Target, YdhG-like domain-containing protein: MTALKTRPNACPVQHYLAGITDNTRRLDGEALVTLFARVTGYRPVMWGDSIVGFGQYHYRNSAGEFSWLMTGFSVRSRNLTLYVMQGFEGLETELARLGKLRHAKSCLYLPRLASVDVQMLEGFLEVVVADMRRRYPCSEVDLSSLVDDAD

Starting minibinder: SNEVLKGLSDEELQKLFEKLAEWLKEQVREEYGEEVAEKFDPEEVVKVMREAYEVEGSDSRDWAQDLLVSLPFKYNLYAVSVEDILSFAESQ

Backbone model:
Amino acid sequence: MTALKTRPNACPVQHYLAGITDNTRRLDGEALVTLFARVTGYRPVMWGDSIVGFGQYHYRNSAGEFSWLMTGFSVRSRNLTLYVMQGFEGLETELARLGKLRHAKSCLYLPRLASVDVQMLEGFLEVVVADMRRRYPCSEVDLSSLVDDAD
Amino acid sequence: SNEVLKGLSDEELQKLFEKLAEWLKEQVREEYGEEVAEKFDPEEVVKVMREAYEVEGSDSRDWAQDLLVSLPFKYNLYAVSVEDILSFAESQ
Repeated sequence: MTALKTRPNACPVQHYLAGITDNTRRLDGEALVTLFARVTGYRPVMWGDSIVGFGQYHYRNSAGEFSWLMTGFSVRSRNLTLYVMQGFEGLETELARLGKLRHAKSCLYLPRLASVDVQMLEGFLEVVVADMRRRYPCSEVDLSSLVDDAD
Repeated sequence: SNEVLKGLSDEELQKLFEKLAEWLKEQVREEYGEEVAEKFDPEEVVKVMREAYEVEGSDSRDWAQDLLVSLPFKYNLYAVSVEDILSFAESQ
């Protein structure tokens, strides 16, 4: 049985947010928690030391059975990084409605939350989450099971 | 460190990314076996590394995290952490 190295843990998300010294970035993180919780219906859970995750998706292949964050974000020094775990293929129209934003394979980069219309972002995230739920079994991470979060 | 990619030329970055992609393939082979490792395409992994570098190259930790988020199930990188990637890259 192989344990995943980046794991959900019991470290409070509010501790992560409180450690963000830049006021604008901290407020953006707080707003993103509210937005993602509303879209997903899940409570925020830390994965590792810097990912604020919402839900988990389950995957099985020849190597075993795995779970990973369904979606989430990180607050970075130069951007907010939003995790679109299925990638952006087929989402070009929805992404374009947000404006001209940079992205990598599974990461959408916002300079600030004010860089986008929040209602358009909510609509984009609704599409992302609905698509993840169609592709994979998804569930909320059970915080009560996270007794030893670093050990 | 957060700065392991800092100051590298394009040629040095490419060589590092190729070495890292091959090392990642070996981690997958060691953990999950040859059949799983055969599905690992180092060229595609290097492309993802470069895409993440274009945005997060100044912070090696953020870059490594974006890489791991971008490739997890397709390449079975769940046995590899950000710290593992940074340690390997720094040793090169």

All structures and binding changes here are computed predictions, not measurements.

Problem: Binder F73 packs against target Y57 and Y59, while binder Y78 touches target L4 and F66 and pairs with K5's backbone. Is the predicted effect of F73M/Y78W on affinity positive, negative or null?

Solution: Null, so the starting design remains the parent. The methionine adds contact with target Y136, and the tryptophan adds target Y59 and W68 but loses the backbone hydrogen bond. Gains and losses may cancel.

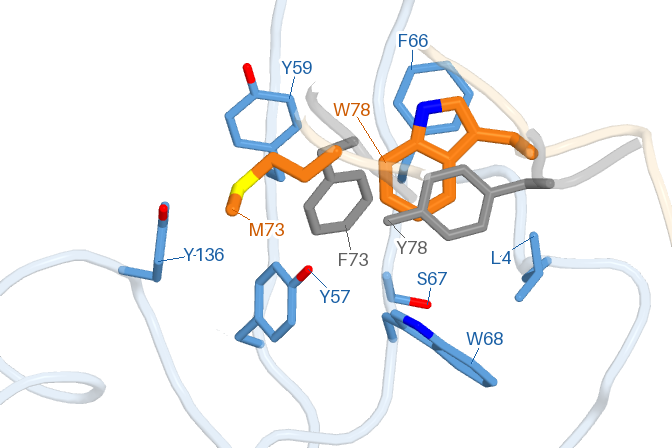
F73M/Y78W near target Y57, Y59, F66 and W68, with old side chains gray, new ones orange and target residues blue. Only one of the repeated predictions is pictured each time, with dashes for its possible hydrogen bonds; the text goes by what most predictions agree on, which may be fewer bonds.

Problem: In a binder loop, A79 hydrogen-bonds through its backbone to target K5. True or false: A79E is predicted to favor binding.

Solution: True, and this variant becomes the parent. The glutamate forms salt bridges with target K5 and R7. Matching that positively charged loop probably outweighs the loss of binder Y78's backbone bond.

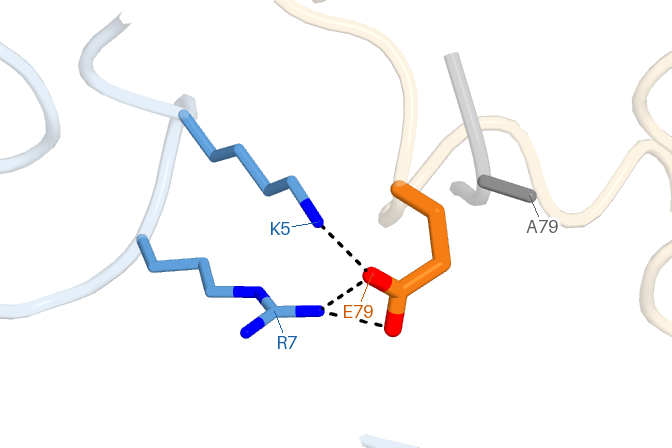
A79E beside target K5 and R7.

Problem: Binder Y78 now rests on target R7 and W68, and binder E79 pairs with target K5 and R7. Is Y78W/E79Y a good or bad idea for binding?

Solution: A bad idea; predicted binding drops, and the parent stays. The tryptophan packs broadly, but the new tyrosine trades the salt bridges for contact with target T2. Lost charge pairing is a plausible cause, though the substitutions come together.

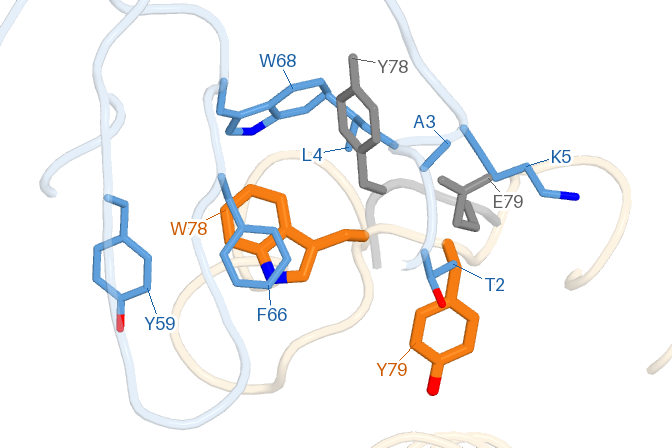
Y78W/E79Y with target T2, L4, K5, F66 and W68.

Problem: Binder Q65, in helix 4, hydrogen-bonds to target T6 and lies against I51. Binder loop residue S81 touches target K5. Is Q65N/S81G expected to bind worse than the parent?

Solution: Yes, and it is set aside. The asparagine only grazes target S50, I51 and R76, and the glycine scarcely reaches target K5. Either shortened residue may leave the interface too loosely packed.

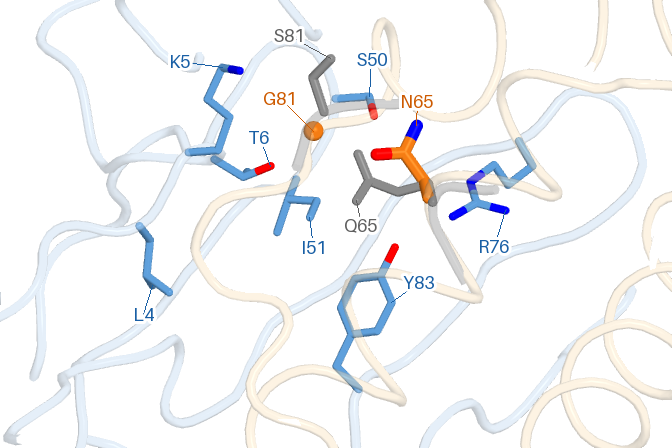
Q65N/S81G with target K5, T6, S50 and I51.

Problem: In binder helix 4, V69 meets target Y83 and M85, and F73 meets target Y57, Y59 and Y136. Is V69F/F73K tolerated without loss of affinity?

Solution: No, predicted affinity falls sharply, and the parent is kept. The phenylalanine additionally reaches target T6, I51, W68 and L69, and the lysine hydrogen-bonds to target Y136, yet binder E51, E56 and Q65 lose contacts. The bulky ring may displace the helix, or the charge may be costly among aromatic residues.

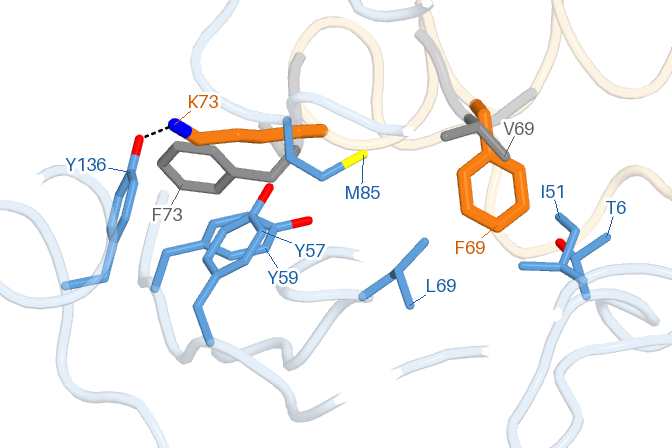
V69F/F73K with target I51, Y57, Y59, M85 and Y136.

Problem: Binder E54, in helix 3, bonds through its backbone to target R102, while binder F73 lies against target Y57, Y59 and Y136. Is the modelled effect of E54K/F73P on affinity positive, negative or null?

Solution: Positive, and both substitutions carry forward. The lysine keeps the backbone bond, and of those tyrosines the proline touches only target Y59. The contacts do not explain the gain, and neither substitution can be credited alone.

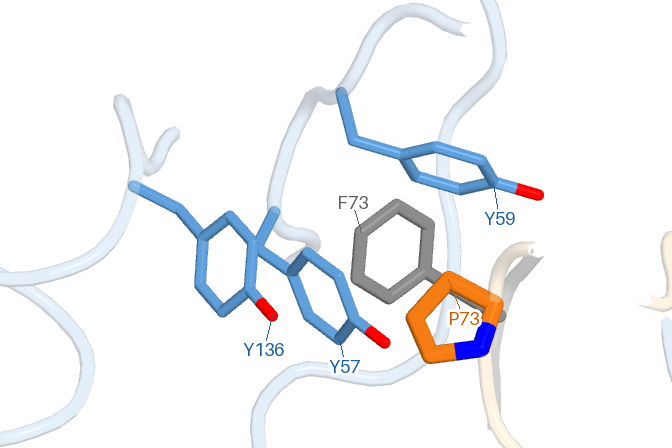
F73P with target Y57, Y59 and Y136.

Problem: Binder A52, in helix 3, just brushes target A104, and binder P72, in helix 4, has no consistent partner. True or false: A52I/P72T is expected to favor binding.

Solution: True; this is the new parent. The isoleucine lightly touches target A104 and Y109, and the threonine settles against target W68. Binder E56 and D66 gain hydrogen bonds to target T81 and Y83, respectively, so the pair may seat the helices better.

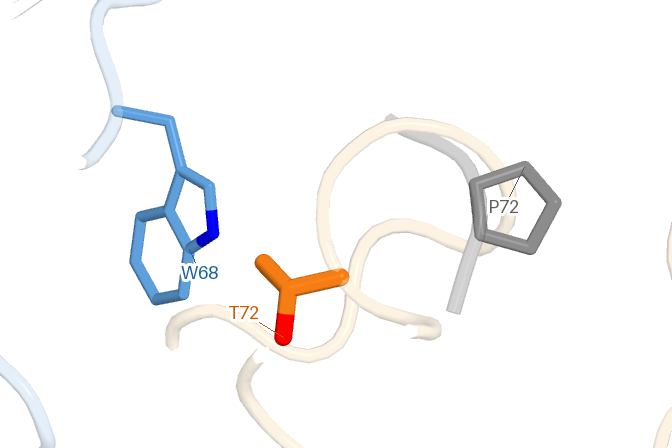
P72T beside target W68, with the old binder overlaid on the new pose.

Problem: Binder loop residue S58 hydrogen-bonds to target R78. Is S58G a good or bad idea for binding?

Solution: Neither, really. Predicted binding holds steady and the parent stays. Glycine makes no lasting contact, suggesting that the serine's bond adds little.

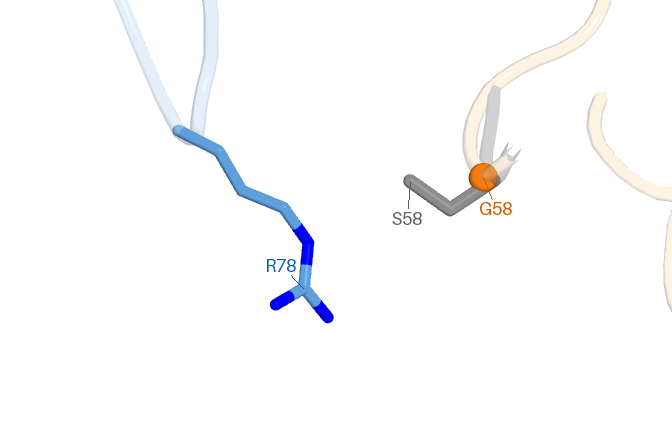
S58G beside target R78.

Problem: Binder E44, in helix 3, grazes target K105, while binder Q65 bonds to target T6 and packs against I51. Is E44P/Q65I predicted to bind worse than the parent?

Solution: No, it is equivalent, and the parent is retained. The proline has no stable contact, and the isoleucine keeps only the packing on target I51. That packing, which asparagine largely loses, may matter more than the hydrogen bond.

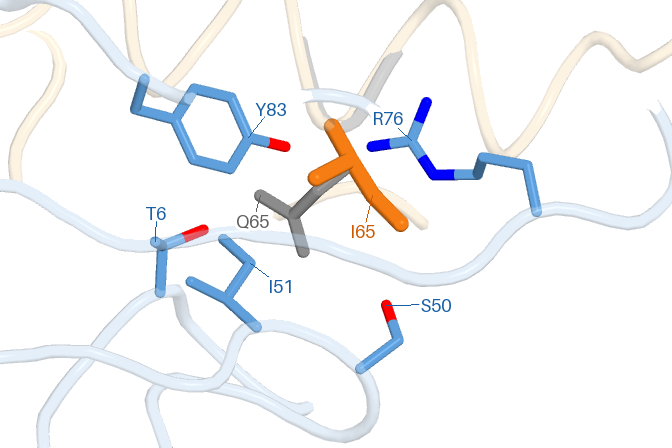
Q65I with target T6, S50 and I51.

Problem: Binder T72 leans on target W68. Is T72S tolerated without loss of affinity?

Solution: Yes, with predicted affinity unchanged; the parent keeps threonine. Serine still touches target W68, and binder Y78 gains a hydrogen bond to target N61. The threonine's methyl group appears dispensable.

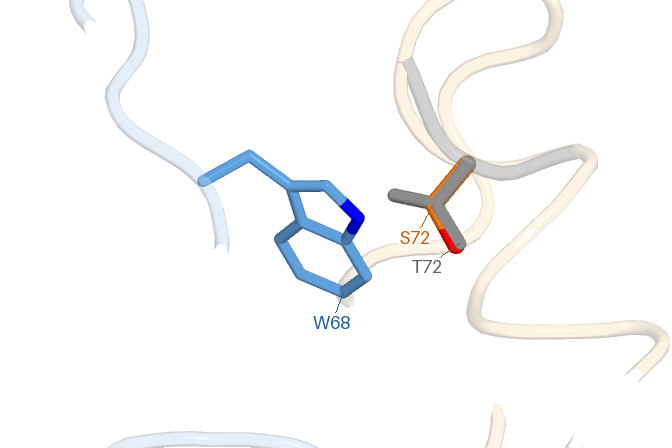
T72S beside target W68.

Problem: Binder Y32, in helix 1, rests on target A63, and binder I52 skims target A104 and Y109. Is the predicted effect of Y32E/I52E on affinity positive, negative or null?

Solution: Null, so the parent stands. The glutamates touch target A63 and A104, respectively. New hydrogen bonds to target S77 may offset interactions lost between binder helix 3 and target R76, R102 and K105.

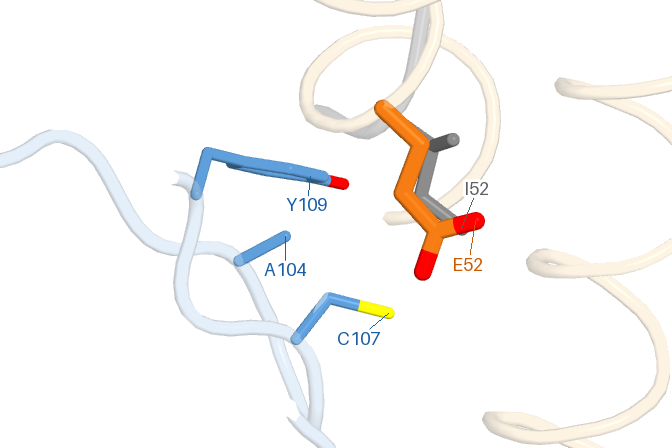
I52E with target A104, C107 and Y109.

Problem: Binder E56, in helix 3, forms a salt bridge with target R76, hydrogen-bonds to target N79 and T81, and touches target Y109. True or false: E56L would favor binding.

Solution: False; predicted binding is unaffected, and the parent stays. Leucine retains only the contact with target Y109. The glutamate's polar bonds may do little more than repay the cost of shedding water.

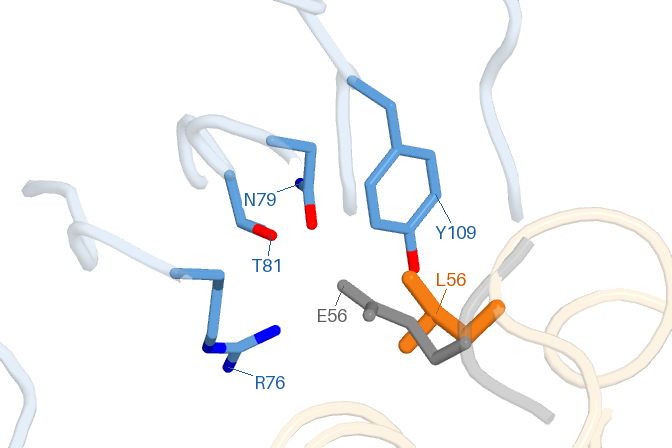
E56L with target R76, N79, T81 and Y109.

Problem: Binder V69 packs against target Y83 and M85, and its backbone bonds to target W68. Is V69A a good or bad idea for binding?

Solution: Neither; modelled binding is level, and valine is kept. Alanine loses target M85 but preserves the other contacts, so a small side chain seems sufficient.

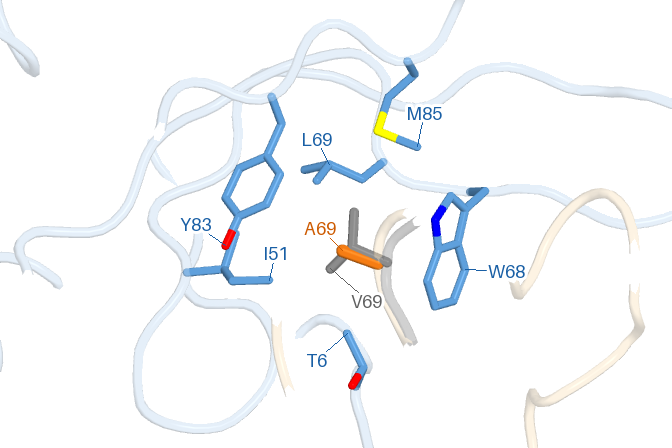
V69A with target W68, Y83 and M85.

Problem: Binder T72 touches target W68, while binder loop residue N76 hydrogen-bonds to target N61 and rests on A63. Is T72M/N76E expected to bind worse than the parent?

Solution: Yes, so neither substitution is kept. Methionine still meets target W68, and glutamate bonds to target Y59 and N61 and touches F66. However, binder K39 leaves target S62, and binder P73 loses its backbone bond to target N61. Added length or charge may shift this part of the interface.

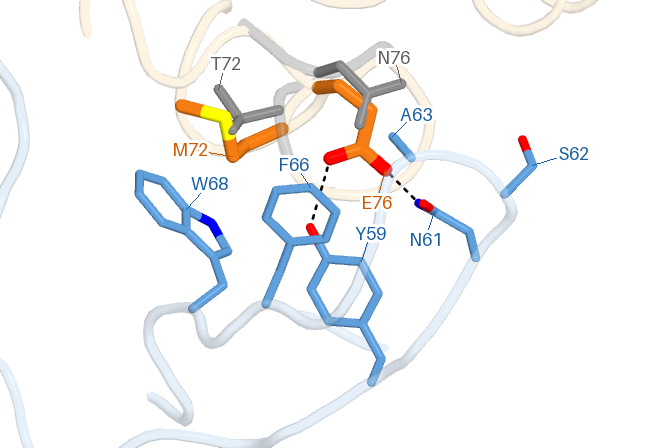
T72M/N76E with target Y59, N61, F66 and W68.

Problem: Given that binder N76 bonds to target N61 and touches A63, is N76I tolerated without loss of affinity?

Solution: Yes, predicted affinity is unchanged, as is the parent. Isoleucine lies against target N61, A63 and F66, and nearby hydrogen bonds rearrange. Nonpolar packing probably compensates for the asparagine's bond.

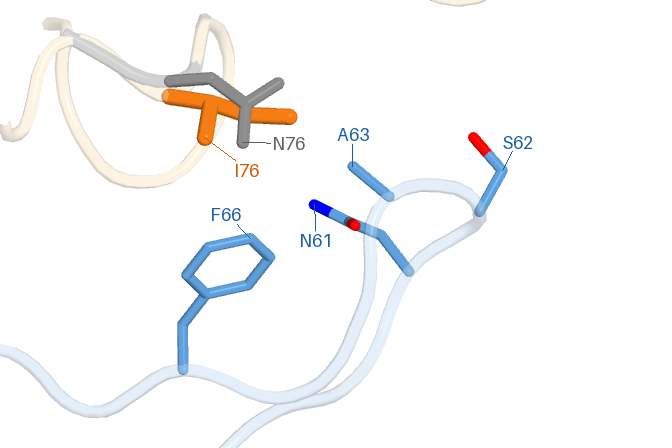
N76I with target N61, S62, A63 and F66.

The best design overall carries A52I/E54K/P72T/F73P/A79E and is predicted to bind far better than the start, with a confidently modelled interface: SNEVLKGLSDEELQKLFEKLAEWLKEQVREEYGEEVAEKFDPEEVVKVMREIYKVEGSDSRDWAQDLLVSLTPKYNLYEVSVEDILSFAESQ

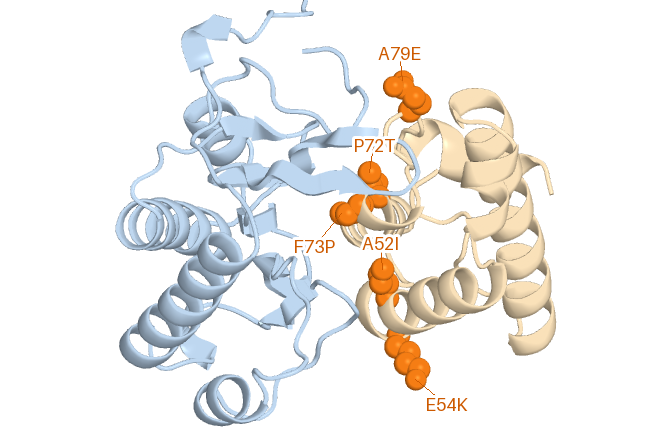
The final complex, with the target pale blue, the binder pale orange and side chains that differ from the start as orange spheres.

The predictions favor a glutamate at binder position 79, facing target K5 and R7, the only gain traced to a single substitution. They also favor binder K54 with P73, and I52 with T72, each supported only as a pair.

Binder helix 4 carries much of the modelled interface. Its acidic D62 and D66, never varied, pair with target R76. Position 65 accepts glutamine or isoleucine against target I51, position 69 valine or alanine against target Y83, and position 72 threonine or serine against target W68. In the following loop, binder Y78 lays an aromatic ring on target F66 and W68. The polar side chains at binder positions 56, 58 and 76 each appear replaceable.

The combinations to avoid, as predicted, are those that remove the charge at binder position 79, shorten 65 and 81 together, or pair a longer 72 with an acidic 76. The most costly is a bulky aromatic at 69 combined with lysine at 73.